# Designing a minibinder against the Blastocystis hominis 20 kDa chaperonin

The target was the 20 kDa chaperonin, chloroplastic, from Blastocystis hominis.

Target sequence: MVIVSTLFIPFADRVLLKKVIPVAKSVGGILLPEDSVPTRNECEVIAVGPGKYAENGNLIPCSVKKGDRVLVPGFGGDHIKINNEDYLVFNNNDIIGIFQ

Starting binder sequence: SMSLKQVVLNGTTMVLVTEYNLEKGEPEAARNIARDGLDMVNDGLDDAAKDPNADPDDVRMLKLSKQFLQALLKQARAEIAAQ

Co-folded model of the target and the binder:
């Protein structure tokens, strides 16, 4: 289903993110439970707002796109729990970088 | 206790998260999220109906979110039934 662009307007230059859950790591053939692996500030971009208008009136779109793997600060952003999973909302400019 | 504008933002977020869960093949999660989103959006619309200062653009956005959540809930239920 296609999300209508009008529905996206409240997001402006915000980006909806979901933290990447660490997979259990094998060290010497021993699998570690996910709860024992430190959480990183690596996120998947789920959705991006349409952007923010510049002083000259042009729309500056977000620099990230749906599906990107990104790094965010360990602080800030809005944290939203939905169905016992944590989601994050950051402004585009607060995202540290994009993983290649 | 959420403002109407916060309900609008959260409603849009719930639509996007529901769609994300359907795209990744998790229709049970999508169903749960869509039901919770509809409860929240309906509560917001009920509150707005009592508030003479409610911004009509916010009401319009909530009604739109409601339409999407209803459609996504129907899709999630169909995918669960097809399993």
């Amino acid at each position: 289903m296609v999300i209508v662009s009008t529905l996206f307007i409240p997001f402006a230059d915000r980006v909806l993110l979901k933290k990447v859950i660490p997979v259990a790591k094998s060290v010497g053939g021993i699998l570690l439970p996910e709860d024992s692996v430190p959480t990183r500030n690596e996120c998947e971009v789920i959705a991006v707002g349409p952007g923010k208008y510049a002083e000259n009136g042009n729309l500056i779109p977000c620099s990230v796109k749906k599906g990107d793997r990104v790094l965010v600060p360990g602080f800030g952003g809005d944290h939203i729990k939905i169905n016992n999973e944590d989601y994050l909302v950051f402004n585009n400019n607060d995202i540290i970088g994009i993983f290649q | 206790s959420m403002s109407l504008k916060q309900v609008v933002l959260n409603g849009t977020t719930m639509v996007l998260v529901t769609e994300y869960n359907l795209e990744k093949g998790e229709p049970e999660a999508a169903r749960n999220i869509a039901r919770d989103g509809l409860d929240m959006v309906n509560d917001g619309l009920d509150d707005a109906a009592k508030d003479p200062n409610a911004d009509p653009d916010d009401v319009r956005m909530l009604k739109l979110s409601k339409q999407f959540l209803q459609a996504l809930l129907k899709q999630a239920r169909a995918e669960i039934a097809a399993q």

All structures and shifts in binding described here were predicted by computation, and none was observed in an experiment.

## 1. Asn21Lys

Asn21Lys was expected to make a stronger binder than the starting design, and this variant became the running best. Asn21, on the binder's first helix, had only grazed target Tyr87. The longer, positively charged lysine formed a salt bridge with target Glu85, which probably outweighed its closeness to the like charge of target Lys18. Elsewhere, binder Thr13 gained contact with target Ile82, while binder Thr12, Val15 and Leu64 all lost theirs with target Leu7.

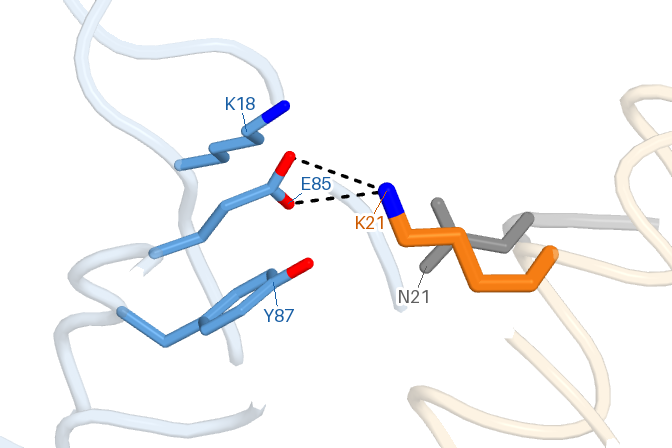
Asn21Lys beside target Lys18, Glu85 and Tyr87, with the old side chain in gray, the new one in orange and target residues in blue. In every panel, a dashed line is a polar contact in that particular model; the text goes by what most predictions agree on, which may be fewer bonds.

## 2. Phe68Leu

With Phe68Leu, the design was expected to bind about as well as the running best, so the change was not kept. Phe68, on the binder's third helix, had rested against target Ile3 and Leu7, whereas leucine met target Phe8. Trading one hydrophobic contact area for another apparently came out even.

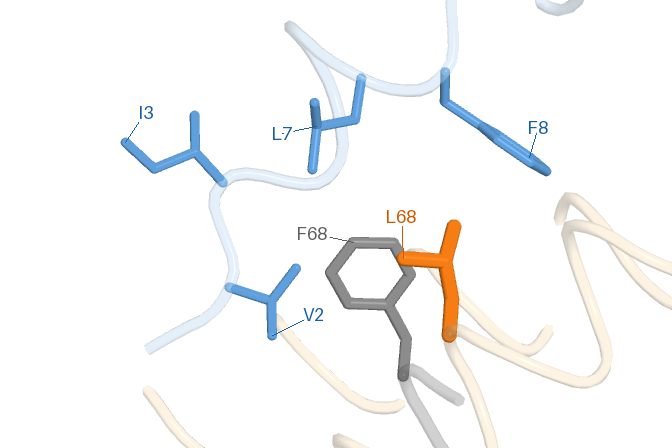
Phe68Leu with target Val2, Ile3, Leu7 and Phe8.

## 3. Leu16Phe

Leu16Phe left the expected binding about level and was set aside. In the running best, the binder's Leu16 reached from the first helix into a hydrophobic patch formed by target Phe11, Leu16 and Ala47. Phenylalanine kept target Leu16 and Ala47 but exchanged Phe11 for Val4 and Phe8, and binder Tyr20 gained a hydrogen bond to target Glu44. The patch seemed to accommodate a larger nonpolar side chain without rewarding it.

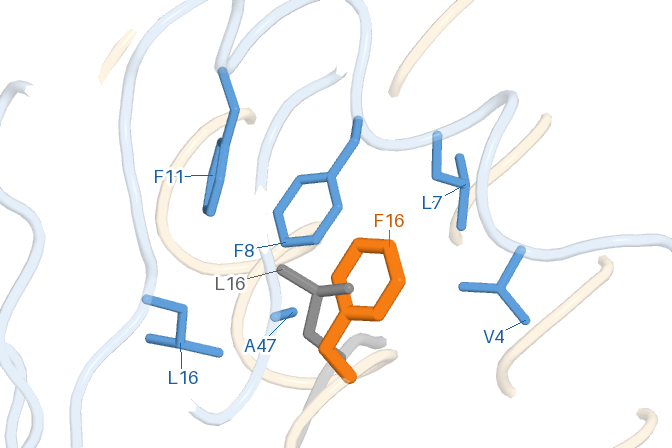
Leu16Phe among target Val4, Phe8, Phe11, Leu16 and Ala47.

## 4. Tyr20Val

The Tyr20Val variant was expected to be a far weaker binder and was discarded. Tyr20, on the binder's first helix, had lain against target Ile46. The variant could not be placed reliably on the target, so its contacts were unknown. A short valine plausibly could not span the distance that the aromatic ring had covered, and its branching close to the backbone may also have suited the helix less well.

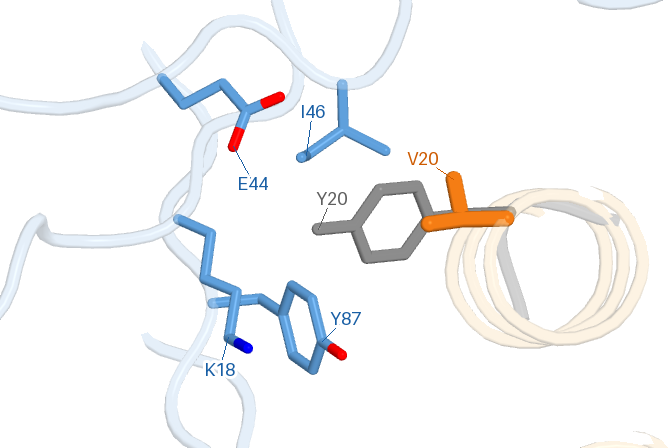
Tyr20Val laid onto the earlier design's pose, near target Lys18, Glu44, Ile46 and Tyr87.

## 5. Leu16Ala

Leu16Ala was expected to give neither a stronger nor a weaker binder, and leucine stayed. Alanine still touched target Phe11 but no longer reached target Leu16 or Ala47. Binder Thr12 picked up target Pro10, and binder Phe68 lost target Leu7. Removing so much of an interface side chain often carries a cost, so this result suggested that leucine's full bulk was dispensable in this design.

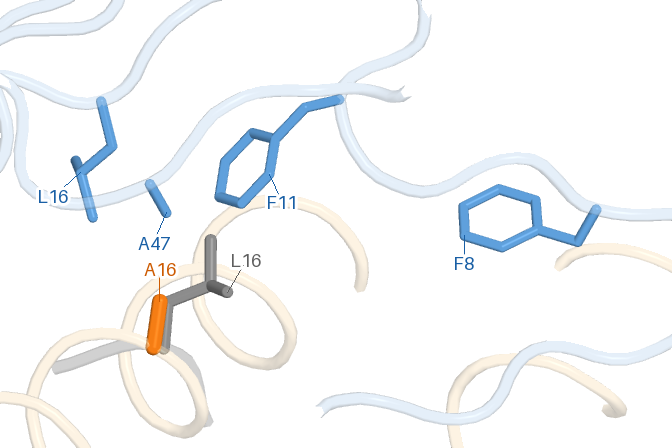
Leu16Ala facing target Phe8, Phe11, Leu16 and Ala47.

## 6. Glu23Ala

No real difference in binding was expected from Glu23Ala, which was not carried forward. Glu23, late in the binder's first helix, had formed a salt bridge with target Lys66, and alanine had no lasting contact with the target. The ion pair probably contributed little, as is common when water competes for both charges.

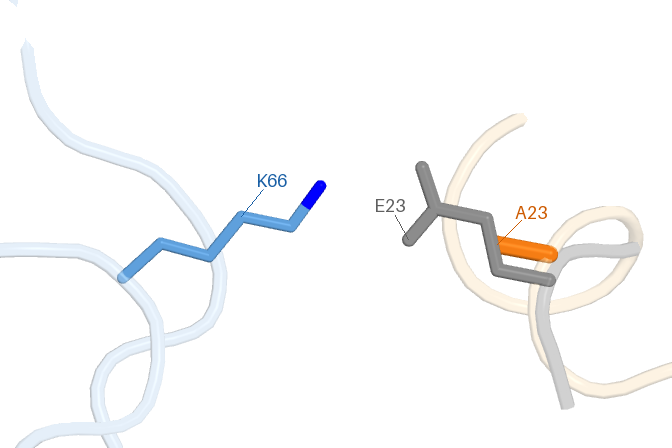
Glu23Ala opposite target Lys66.

## 7. Thr13Val

Thr13Val produced what was expected to be a stronger binder, and it joined Asn21Lys in the running best. Thr13, on the binder's first helix, had sat against target Leu16, Ile80 and Ile82, all nonpolar strand residues. Valine retained target Leu16 and Ile80, so the gain did not come from additional partners. Valine has nearly the shape of threonine, with a methyl in place of the hydroxyl, and the likely benefit was that a polar group no longer pressed against a greasy surface.

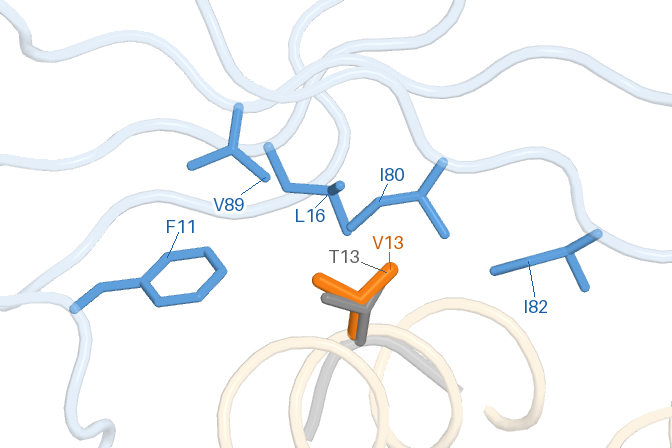
Thr13Val with target Phe11, Leu16, Ile80, Ile82 and Val89.

## 8. Met14Glu

The Met14Glu variant was expected to be a comparable binder, leaving the running best as it was. At this first-helix position, methionine and glutamate both leaned on target Ile82. Glutamate's methylene groups may have supplied that contact while its charged end stayed in water.

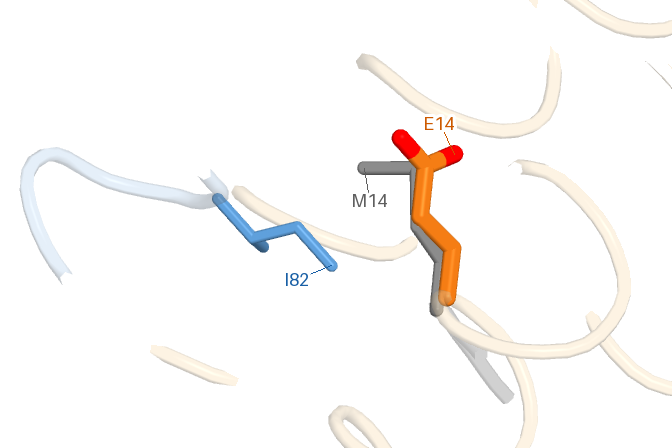
Met14Glu next to target Ile82.

## 9. Lys21Tyr

A weaker binder was expected from Lys21Tyr, so lysine was retained. Tyrosine replaced the salt bridge to target Glu85 with hydrogen bonds to target Lys18, Glu85 and Tyr87. Binder Thr12 and Val15 regained target Leu7, and binder Leu16 reached target Phe8, but binder Val17 lost target Ile82 and binder Ile33 lost target Asn83. Since neutral asparagine and tyrosine both fared worse than lysine, the charge pairing seemed to be what mattered here, although the shifts elsewhere could have contributed.

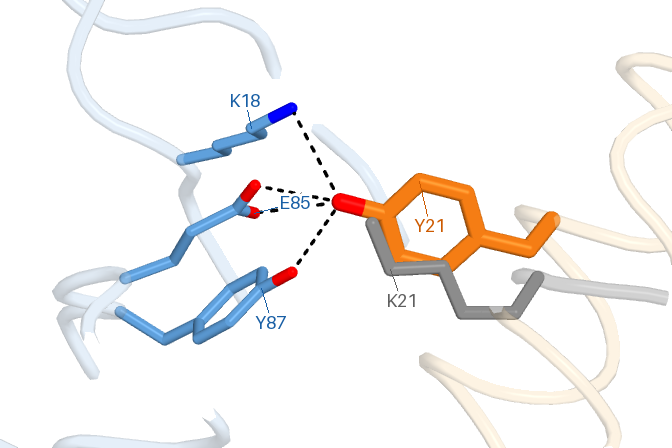
Lys21Tyr beside target Lys18, Glu85 and Tyr87.

## 10. Val13Phe

Val13Phe was expected to weaken the binder and was dropped. The ring kept valine's partners, target Leu16 and Ile80, and added target Val89. Meanwhile, binder Leu9 came away from target Asp78, and binder Lys24 was no longer close to target Lys18. With differences appearing on both sides of the change, the bulky ring may have nudged the first helix out of its preferred seat.

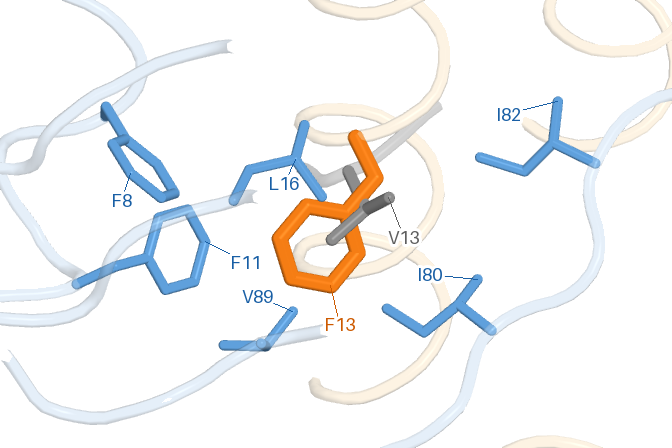
Val13Phe among target Phe8, Phe11, Leu16, Ile80, Ile82 and Val89.

## 11. Lys24Leu

After Lys24Leu, expected binding was essentially unchanged, and the change was not adopted. Lys24, toward the end of the binder's first helix, had been near the like charge of target Lys18. Leucine removed that pairing but found no stable partner of its own, and the flat outcome suggested that any repulsion had been mild.

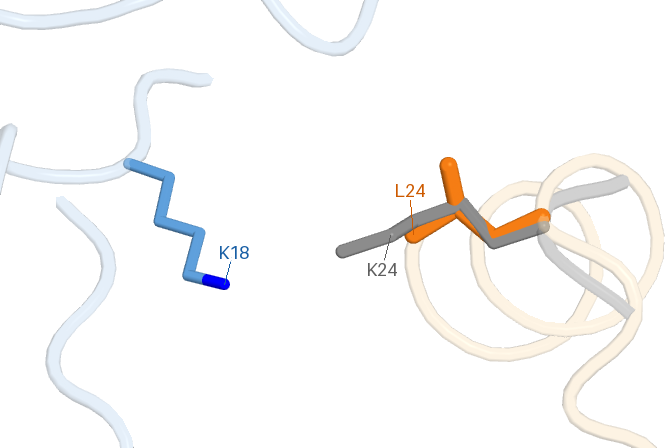
Lys24Leu near target Lys18.

## 12. Phe68Arg

The Phe68Arg variant was expected to be a stronger binder and took over as the running best. By this stage, binder Phe68 only brushed target Leu7, and arginine made no persistent contact with the target, so the contacts did not explain the gain. One possibility was that a largely exposed site suited a charged side chain better than a hydrophobic one, which would also fit leucine's lack of benefit there.

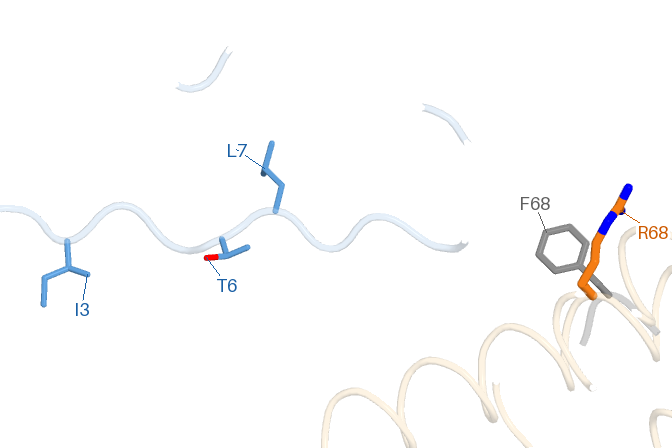
Phe68Arg with target Ile3, Thr6 and Leu7.

## 13. Leu16Arg

With Leu16Arg, the design was expected to be a much weaker binder, and the change was rejected. Arginine held on to target Ala47 but lost target Phe11 and Leu16, while binder Leu9 gained contact with target Arg14. Alanine had also shed contacts here without a penalty, so the likelier problem was the cost of bringing a charge into a hydrophobic patch.

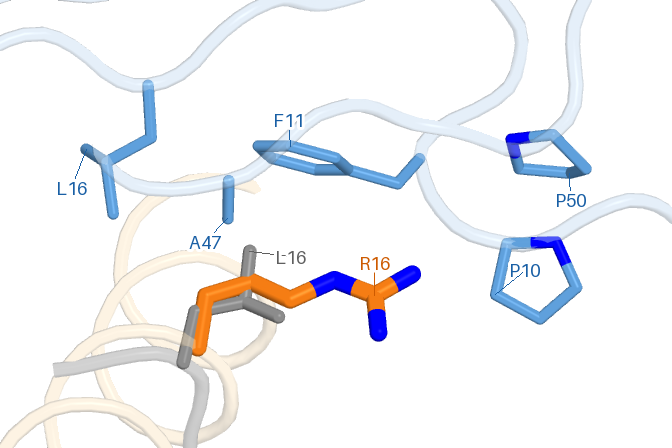
Leu16Arg facing target Pro10, Phe11, Leu16, Ala47 and Pro50.

## 14. Asn32Asp

Asn32Asp was expected to yield a binder of similar strength and was not kept. Neither side chain at this position on the binder's second helix engaged the target consistently, so the added negative charge presumably had little to attract or repel across the interface.

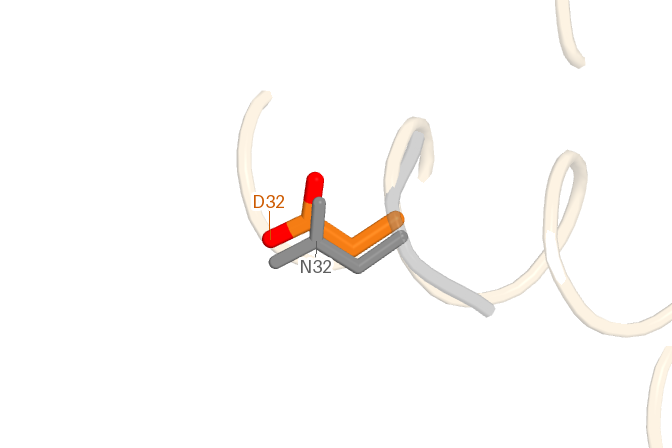
Asn32Asp, with no target residue close enough to be drawn.

## 15. Gln75Glu

Expected binding stayed about the same with Gln75Glu, and glutamine remained. This site on the binder's third helix had no sustained contact with the target before or after the change. Replacing an amide with an acid of similar size away from the interface appeared to matter little.

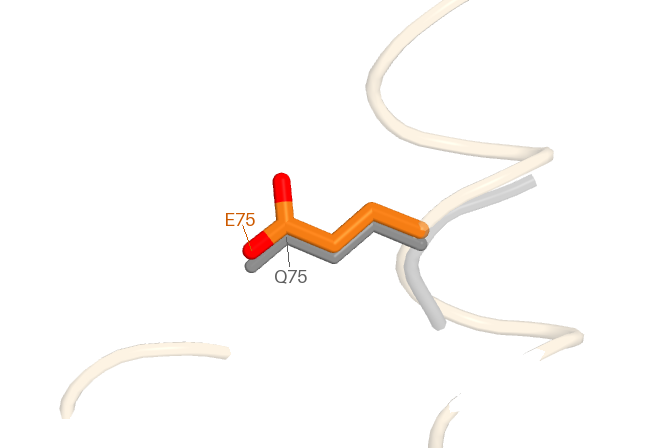
Gln75Glu, with no target residue within drawing distance.

## 16. Leu16Val

A far weaker binder was expected from Leu16Val, and the running best stood. Valine touched target Phe11 but lost target Leu16 and Ala47, and binder Val13 also lost its contact with target Leu16. Smaller size alone could not account for this, because alanine had been tolerated. Valine's branching at the beta carbon may have fitted this part of the helix poorly and disturbed the neighbouring packing. However, alanine had been tried before Thr13Val and Phe68Arg were in place, so the comparison was imperfect.

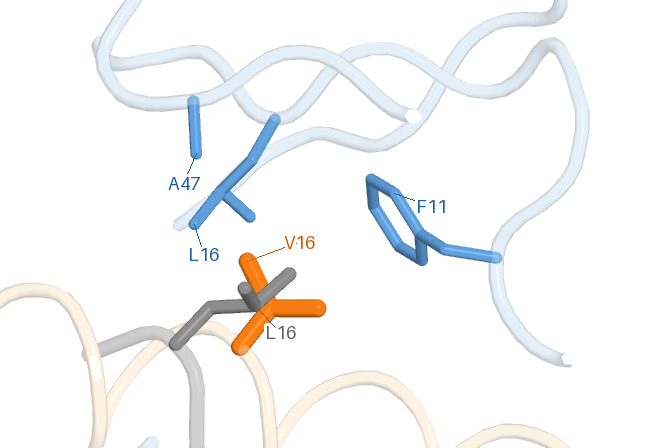
Leu16Val against target Phe11, Leu16 and Ala47.

## 17. Glu23Gln

The Glu23Gln variant was expected to bind on a par with the running best and was not adopted. Glutamine turned the salt bridge with target Lys66 into a hydrogen bond. Together with the alanine result, this implied that the design depended little on either kind of contact at this position.

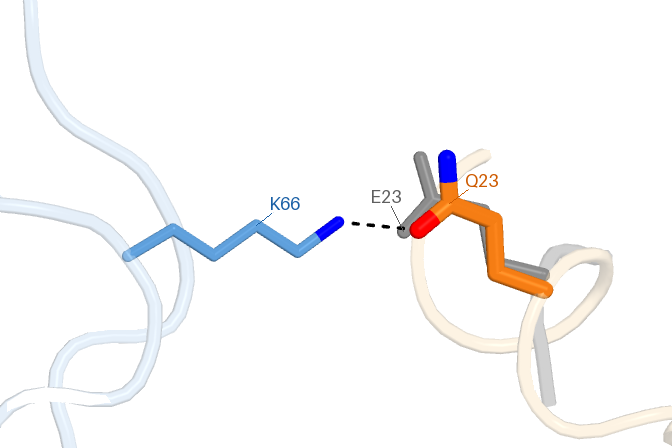
Glu23Gln opposite target Lys66.

## The overall best design

The best design carried Thr13Val+Asn21Lys+Phe68Arg. It was expected to be a far stronger binder than the starting design, and its interface was modelled with confidence.

Final binder sequence: SMSLKQVVLNGTVMVLVTEYKLEKGEPEAARNIARDGLDMVNDGLDDAAKDPNADPDDVRMLKLSKQRLQALLKQARAEIAAQ

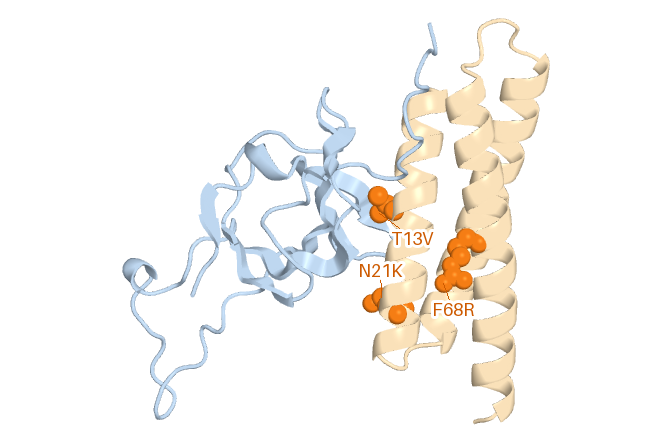
The whole final complex, with the target in pale blue, the binder in pale orange and the side chains that differ from the start as orange spheres.

## What this target wanted from a binder

In the predictions, the binder's first helix carried most of the interface. Its Leu9, Thr12, Val13, Met14, Leu16, Val17 and Tyr20 covered a mainly nonpolar surface that included target Phe11, Leu16, Ile46, Ala47, Ile80, Ile82 and Tyr87. Binder Ile33 added contact with target Ile82 and Asn83, and binder Asp57, Arg60, Met61 and Leu64 gathered around target Phe8, although these supporting positions were never varied.

The predictions favored a compact nonpolar side chain at binder position 13, where valine beat both threonine and phenylalanine. At binder position 16 they supported keeping leucine, with phenylalanine and alanine tolerated in an earlier design. They also favored tyrosine over valine at position 20, against target Ile46, and a positive charge at position 21, paired with target Glu85. Arginine was preferred at binder position 68, for reasons the contacts left unclear.

The changes most worth avoiding, by these predictions, were arginine or valine at binder position 16 and valine at 20, followed by a bulky ring at 13 or the loss of lysine at 21. The changes tried at binder positions 14, 23, 24, 32 and 75 made little difference to predicted binding.